User: The target is a LytTR family transcriptional regulator from Bacteroidales.

Target sequence: MKELIFSNSGTELLKIRPEDIIYIEADGNYCCMHLRGGFKQQLWFNRQRFISIISSQLRDEKPTFIVVGRSYIINMAYIFRINPVQSEVVLFDSAAPAQTSLHASQEALNRLKKEILAINQTKDYE

Starting antibody Fv, numbered sequentially along each chain: VH: EVQLVESGGGLVQPGGSLRLSCATSGYTFSKYEMHWMRQAPGKGLEWVAGISVSSEFPSYADSVKGRFTISVDKSKNTLYLQMNSLRAEDTAVYYCARLGKVKDYGGPGGFDVWGQGTLVTVSS VL: DIQMTQSPSSLSASVGDRVTITCRASQDILNYLNWYQQKPGKAPKLLIYYADTLQSGVPSRFSGSGSGTDYTLTISSLQPEDFATYYCQQTDIMPLTFGAGTKVEIK

Folding the sequences together gives this model.
Amino acid sequence: MKELIFSNSGTELLKIRPEDIIYIEADGNYCCMHLRGGFKQQLWFNRQRFISIISSQLRDEKPTFIVVGRSYIINMAYIFRINPVQSEVVLFDSAAPAQTSLHASQEALNRLKKEILAINQTKDYE
Amino acid sequence: EVQLVESGGGLVQPGGSLRLSCATSGYTFSKYEMHWMRQAPGKGLEWVAGISVSSEFPSYADSVKGRFTISVDKSKNTLYLQMNSLRAEDTAVYYCARLGKVKDYGGPGGFDVWGQGTLVTVSS
Amino acid sequence: DIQMTQSPSSLSASVGDRVTITCRASQDILNYLNWYQQKPGKAPKLLIYYADTLQSGVPSRFSGSGSGTDYTLTISSLQPEDFATYYCQQTDIMPLTFGAGTKVEIK
């Protein structure tokens, strides 16, 4: 089972399985990692560094994480419902007591729908 | 015109306290991160603390953690730095600055607007 | 913490000279590297951000380049108003860190 291993600050090392990461939420120039069970971990670097980490360490044929708008990187395994008209994407984590509802623009969510459908078509060729 | 104006510097004895203010105008305060930098006499620049104005989430250099508190008053468009337990090595000109953004969500830009600075002298 | 090593610490140059200042980060900073100019008694002024993007209002004789750990500020034809101290700074990972500065002086 692959793990991500990376420094969060000069003294902190994080070791985390990709399946335990639900989504990353950008907060200004730094981001918050939302984990299964409702745990949160502050990341002391911007969203582009997280993208670099997953690119270098998760050499998957299909993306595990997808960028949604300016604010989110979402683990695709947890996407439950996408409603561009209502500007809502809903994530489902069976370890948490409630669904997570995220706000993103209609444009960002229409693009997310297209990307998910394209990935599923690519899977069918294998 | 975007303006940042610091105030509150002065002479203080070791162990004392000061509160710095940074009045902002000419832009939407809540859209940016605001930071404090300092520069000791004859020395280089040092980052001290930063805050996301919208979420009010703060960050601190290790040298000031537990002694300094960064905060904002959104209704007054003002950034603050409460400095407690001051030490001689805290003597510096303190600048507030606005962190710019890369046009698309490519991450943080540079500090594109700075105040004039306010001098803090910690001396017995 | 990311250490920023700036060189040279000072240099002397004449008006019209091409000036090059370098900055090395202790690890890859993904081009989140900024350059500032500071004159005595004044606040720093942003020149370049994101390694190579010129800040609005800054003369085109200033340029930035580099990637990974190695970055360069170039002044293509030094002008009298360019005699100042220059700082590099990374905004990739907290704590934000500056180089020690390069003082550019008249010969």

Every structure and effect on binding here comes from computation, not experiment.

Would light-chain L30Y hurt the antibody's grip on the target?

Model: Yes, it is predicted to weaken binding greatly. Light-chain L30, in CDR-L1, rests against R49 in a target helix. With tyrosine there, the complex cannot be modelled reliably, so the new contacts are unknown. The ring may be too bulky for this spot. The starting design remains the reference, the design to beat.

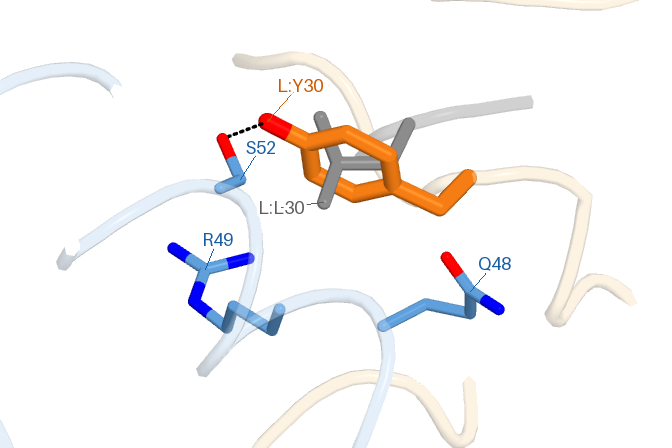
Light-chain L30Y is shown with the old side chain gray, the new one orange, and target Q48, R49 and S52 blue. In every panel, a dashed line is a polar contact in that particular model; only those that persist from model to model count as bonds in the text.

User: What is the expected effect of heavy-chain L99Q?

Model: It is expected to enhance binding. The leucine in CDR-H3 only lies against target N29, whereas glutamine hydrogen-bonds to it. An amide probably suits this polar loop residue better than a hydrocarbon does. Elsewhere, heavy-chain S59 gains packing and a hydrogen bond with target Y30, although heavy-chain E33 nears the like-charged target D27 and light-chain I93 eases off target R49. This candidate becomes the reference.

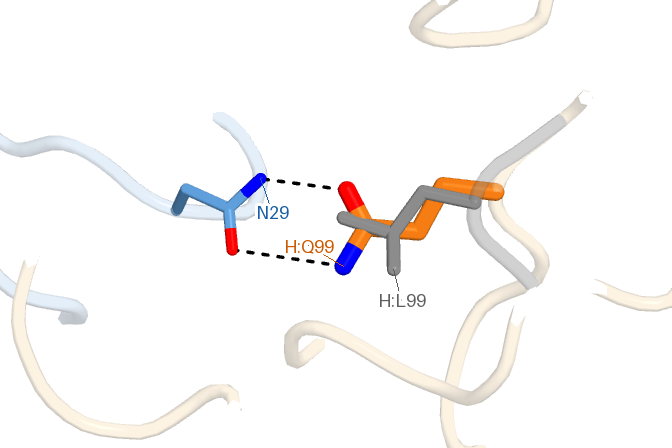
Heavy-chain L99Q is shown beside target N29.

User: Would heavy-chain K101R outcompete the reference for the target?

Model: Plausibly not; they are predicted to be evenly matched. The CDR-H3 lysine only grazes target D27, while arginine forms a salt bridge with it. The cost of pulling water away from both charges may offset their attraction. The mutation is not kept.

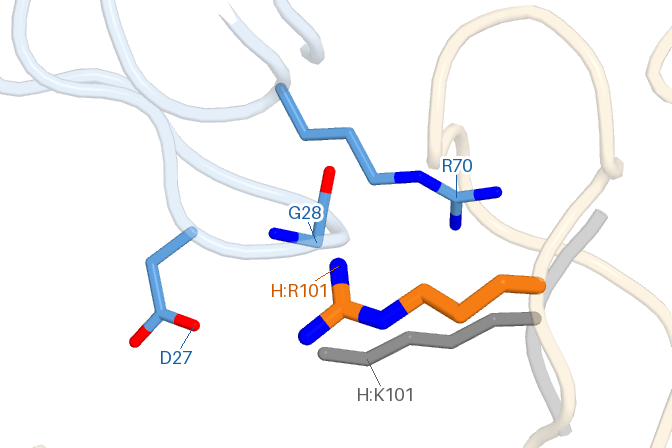
Heavy-chain K101R appears with target D27, G28 and R70.

User: How does heavy-chain P108E + light-chain I93E stack up against the reference?

Model: Far behind it in predicted binding. Heavy-chain P108, in CDR-H3, nestles against target G28, N29 and N46, while light-chain I93, in CDR-L3, skims target W44, F45 and R49. The candidate has no dependable docking position. Burying a charge where the proline sits could be costly, but either mutation may be responsible. Both are dropped.

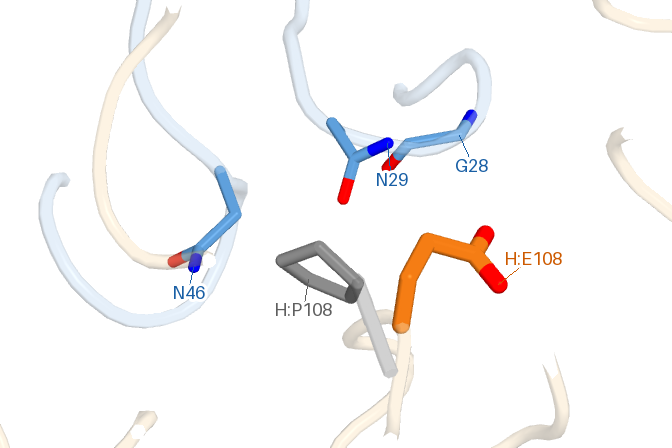
Heavy-chain P108E is drawn with target G28, N29 and N46.

User: Would light-chain T91K bind less well than the reference?

Model: Yes, far less well, by prediction. This CDR-L3 threonine makes only glancing contact with target N29 and N46, yet lysine leaves the binding arrangement uncertain. There may be no room for a long, charged side chain so near those asparagines. Threonine stays.

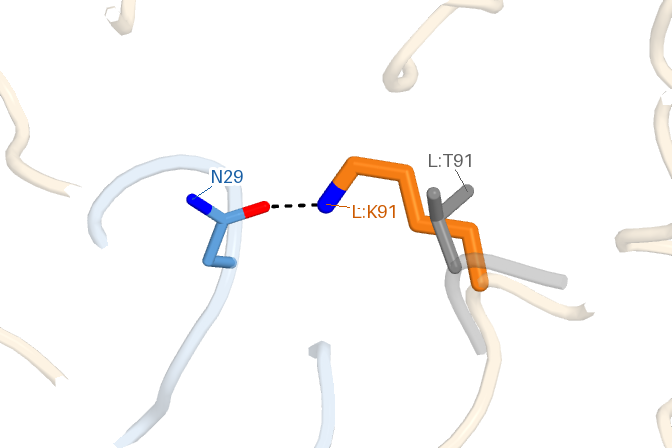
Light-chain T91K is shown near target N29.

User: Would light-chain Y32I loosen the antibody's hold?

Model: Yes, modelled binding weakens. The CDR-L1 tyrosine lies against target N46 and Q48, while isoleucine reaches only Q48. Light-chain Y50 gains a hydrogen bond to target Q48, but the backbone hydrogen bond between heavy-chain K103 and target R70 disappears. The broad ring seems to cover this patch better, and it is retained.

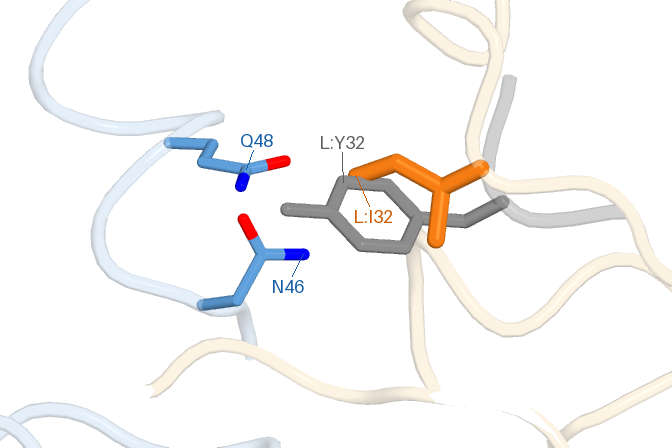
Light-chain Y32I appears beside target N46 and Q48.

User: In short, what should heavy-chain Q99N do to binding?

Model: It is expected to diminish binding sharply. Asparagine still hydrogen-bonds to target N29, as glutamine does, and heavy-chain E33 no longer sits close to target D27. However, light-chain D92 loses its hydrogen bonding to target N46. Reaching the same partner with a shorter side chain may shift the antibody at the light chain's expense. Glutamine stays.

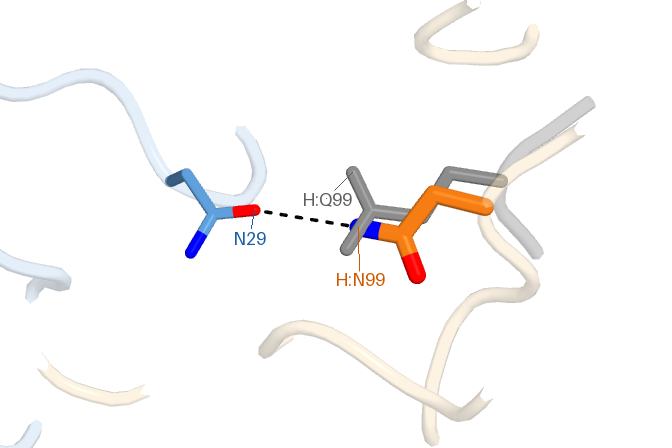
Heavy-chain Q99N is drawn with target N29.

User: Would light-chain D92E win out over the reference?

Model: No, it is predicted to lose by a wide margin. This CDR-L3 aspartate makes backbone and side-chain hydrogen bonds with target N46 and a salt bridge with target R49. Glutamate keeps the charge but yields no trustworthy complex, suggesting that this network depends on side-chain length. The reference stands.

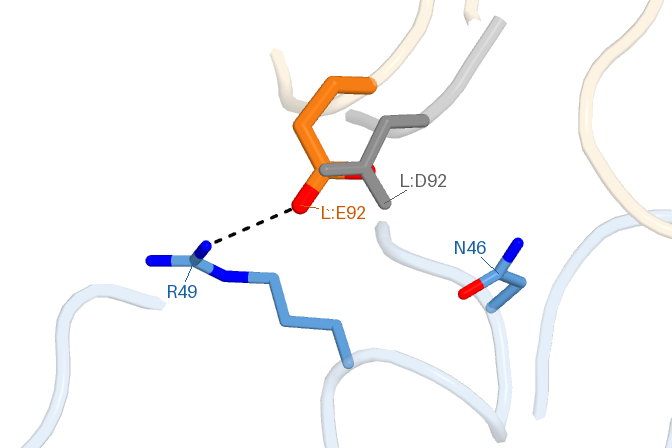
Light-chain D92E is shown with target N46 and R49.

User: How does heavy-chain P108V + light-chain I29Y compare with the reference?

Model: Its computed binding falls far behind. Valine replaces the proline ring that fits against target G28, N29 and N46, and tyrosine enlarges a CDR-L1 residue that only brushes target R49. No reliable bound structure emerges. Either mutation might distort its loop, and neither is carried forward.

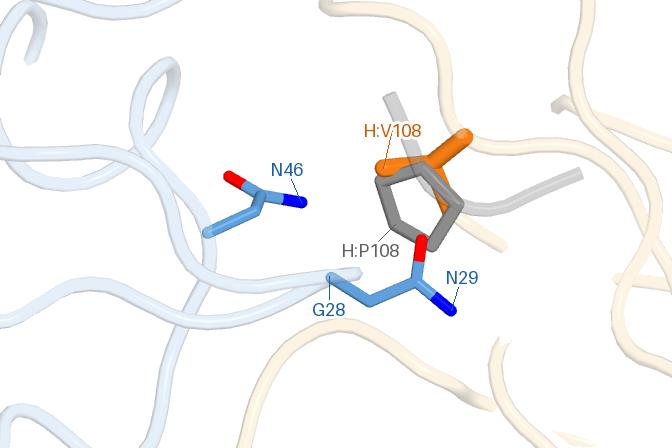
Heavy-chain P108V appears with target G28, N29 and N46.

User: Would light-chain D92L be a weaker binder than the reference?

Model: Yes, much weaker in the prediction. Leucine branches like aspartate, but its side chain can neither hydrogen-bond to target N46 nor pair with the charge of target R49. The candidate cannot be placed with confidence. Together with the glutamate result, this suggests that both polarity and reach matter. Aspartate stays.

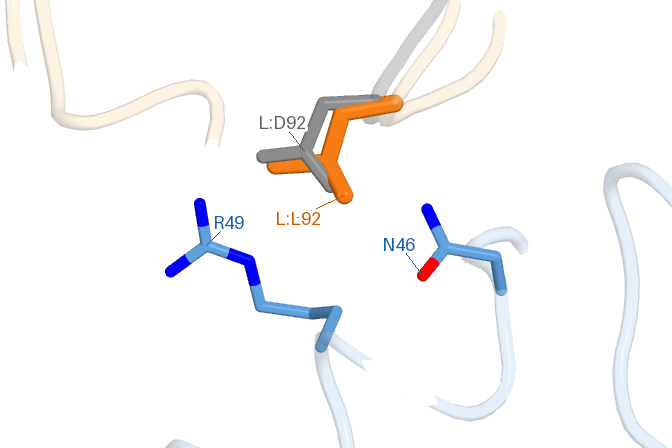
Light-chain D92L is laid onto the reference's pose, with target N46 and R49.

User: Would heavy-chain G100L + K101R hurt the grip on the target?

Model: No, it is predicted to improve it. Heavy-chain R101 presses against target D27 and forms a salt bridge, where lysine hardly makes contact. Neither glycine nor leucine at heavy-chain position 100 touches the target consistently. Since K101R alone comes out level, G100L appears to make the difference, by itself or together with the arginine. Replacing a flexible glycine may steady CDR-H3. This candidate becomes the reference.

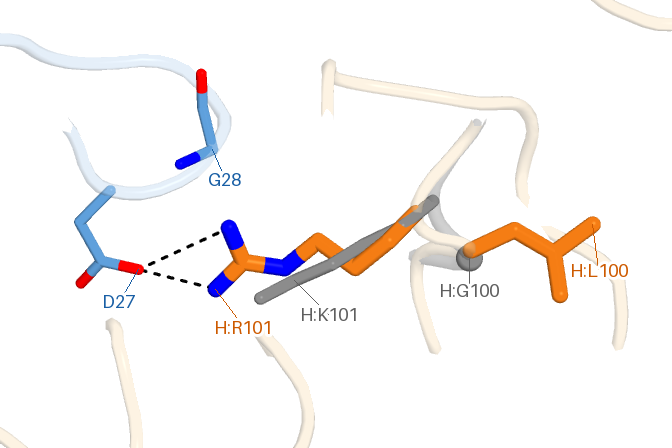
Heavy-chain G100L + K101R is shown with target D27 and G28.

User: What effect is expected from heavy-chain P108A?

Model: It is expected to diminish binding. Proline fits against target G28, N29 and N46, whereas alanine keeps only N29. Hydrogen bonds are also lost between heavy-chain D104 and target R70, and between light-chain D92 and target N46. The ring probably both fills space and shapes the loop, so it stays.

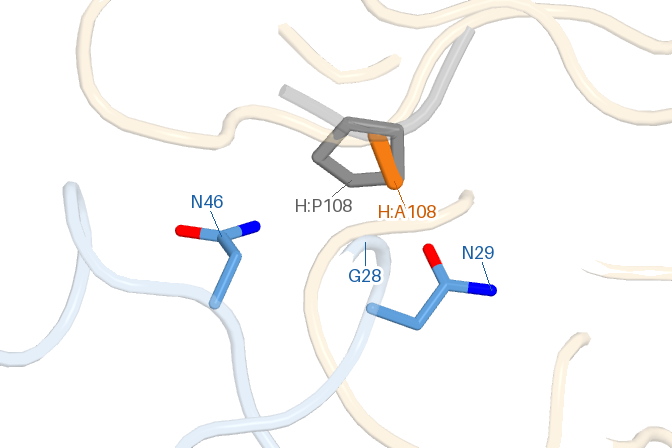
Heavy-chain P108A is drawn beside target G28, N29 and N46.

User: Would heavy-chain S52A outcompete the reference?

Model: Plausibly not; their modelled binding is about equal. This CDR-H2 serine hydrogen-bonds to target D27, which alanine merely brushes. Heavy-chain E33 also ceases to crowd that aspartate, so reduced repulsion may balance the lost bond. The reference is unchanged.

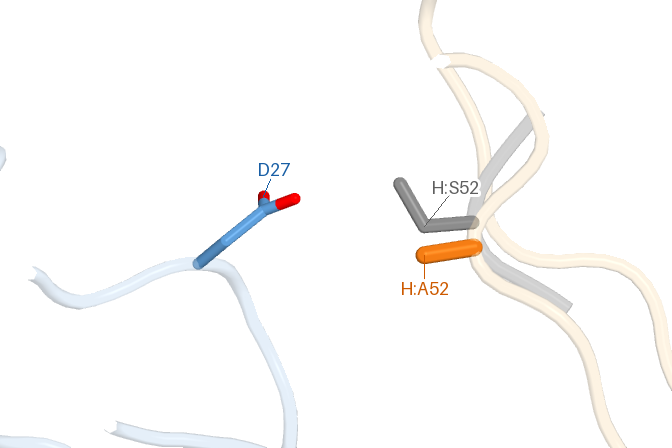
Heavy-chain S52A appears next to target D27.

User: Where does light-chain L30N stand against the reference?

Model: Far behind it in predicted binding. Leucine lies against target R49, while asparagine scarcely reaches it. Arginine has a hydrocarbon stem below its charged tip, which may explain why leucine suits it. As tyrosine also fares badly, the position seems to need both nonpolar character and moderate size. Leucine stays.

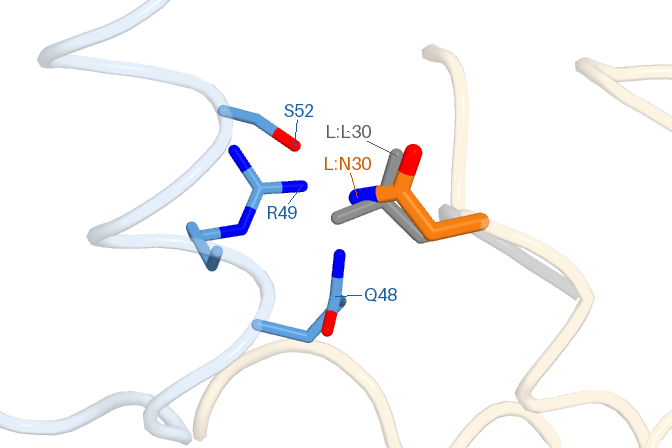
Light-chain L30N is shown with target Q48, R49 and S52.

User: Would heavy-chain P58T bind less well than the reference?

Model: No, it is predicted to bind better. Neither residue at this CDR-H2 position has a lasting contact with the target. Nearby, heavy-chain S52 trades its hydrogen bond to target D27 for packing against target Y30, and heavy-chain F57 loses its packing with target W44. Removing proline may let the loop resettle, but the contacts do not clearly explain the gain. This candidate becomes the reference.

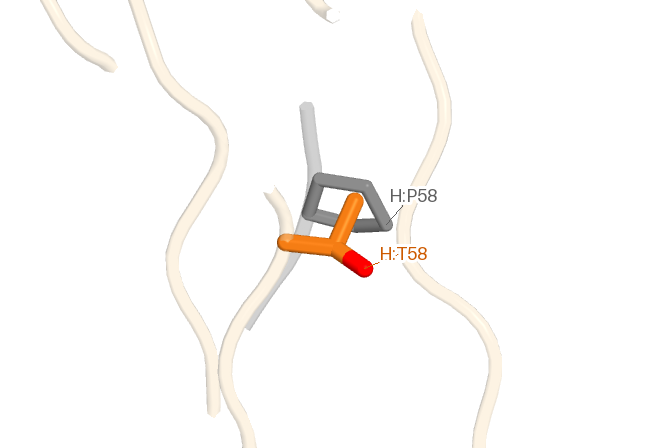
Heavy-chain P58T is shown with no target residue close enough to draw.

User: Would heavy-chain S59P + P108S weaken the antibody's hold?

Model: Yes, computed binding is weaker. Proline at heavy-chain position 59, in CDR-H2, still meets target W44 but gives up serine's packing and hydrogen bond with target Y30. Heavy-chain S108 hydrogen-bonds to the backbone of target N29 but lacks proline's fit against target G28 and N46. Heavy-chain S54 gains a hydrogen bond to target D27, while light-chain D92 loses one to target N46. The new bonds apparently do not cover the losses, and neither mutation can be singled out. Both are dropped.

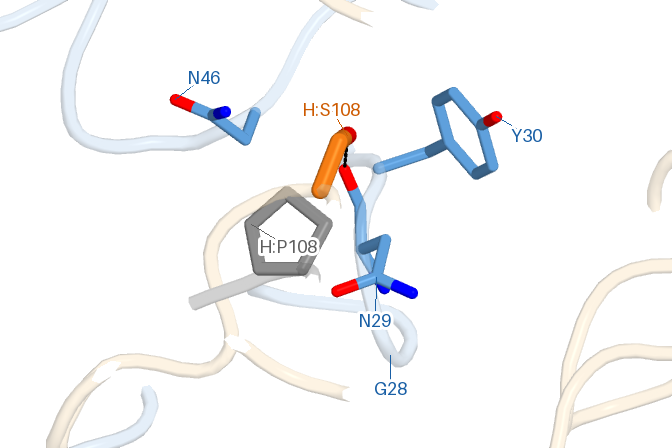
Heavy-chain P108S appears with target G28, N29, Y30 and N46.

User: What is the expected effect of light-chain L96I?

Model: It is expected to have essentially no effect. Leucine and isoleucine at this CDR-L3 position both just graze target N29, so moving the side chain's branch probably changes little. The reference stands.

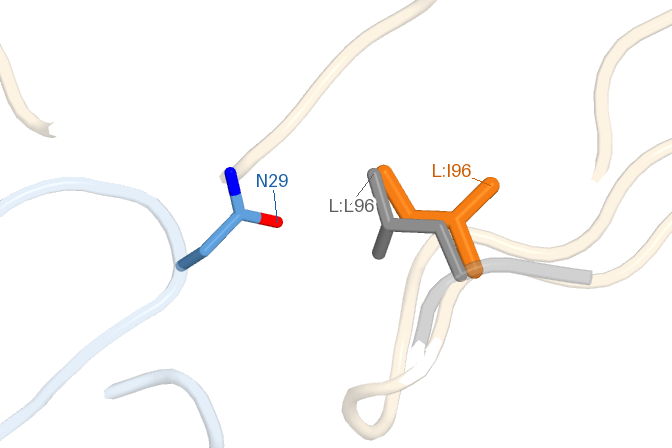
Light-chain L96I is drawn near target N29.

User: Which design is best overall?

Model: The one carrying heavy-chain P58T + L99Q + G100L + K101R, with the light chain unchanged. It is predicted to bind far better than the starting design, and its interface is modelled with confidence.

Final design: VH: EVQLVESGGGLVQPGGSLRLSCATSGYTFSKYEMHWMRQAPGKGLEWVAGISVSSEFTSYADSVKGRFTISVDKSKNTLYLQMNSLRAEDTAVYYCARQLRVKDYGGPGGFDVWGQGTLVTVSS VL: DIQMTQSPSSLSASVGDRVTITCRASQDILNYLNWYQQKPGKAPKLLIYYADTLQSGVPSRFSGSGSGTDYTLTISSLQPEDFATYYCQQTDIMPLTFGAGTKVEIK

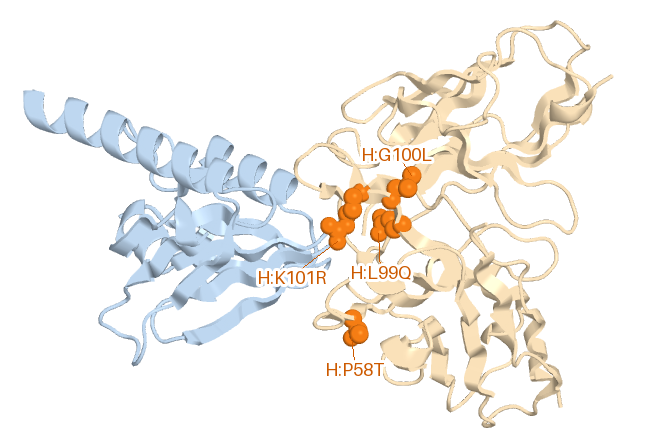
The whole final complex is shown with the target pale blue, the antibody pale orange, and side chains that differ from the start as orange spheres.

User: What does this target want from a binder?

Model: Around target D27 to Y30, the predictions favor polar partners of suitable reach alongside close packing. Heavy-chain position 99 does best with glutamine facing target N29, ahead of leucine or asparagine. Heavy-chain P108 fits target G28, N29 and N46, and every candidate replacing it falls behind. Heavy-chain S59 hydrogen-bonds to target Y30, and heavy-chain R101 pairs with target D27, though that salt bridge alone brings no clear gain. Heavy-chain T58 and L100, the latter seen only with R101, are favored without steady target contact, perhaps through loop shape.

Around target N46 to R49, the predictions favor a short acid at light-chain D92, a medium-sized nonpolar side chain at light-chain L30 and an aromatic ring at light-chain Y32. Light-chain M94 and heavy-chain F57 add packing around target Y30, though no candidate tests them.

The predictions argue against lengthening light-chain D92 or making it nonpolar, making light-chain L30 polar or bulky, putting lysine at light-chain position 91, and removing the ring at heavy-chain P108 or light-chain Y32. Even a swap that keeps the same chemical group can be costly here when it changes the side chain's reach.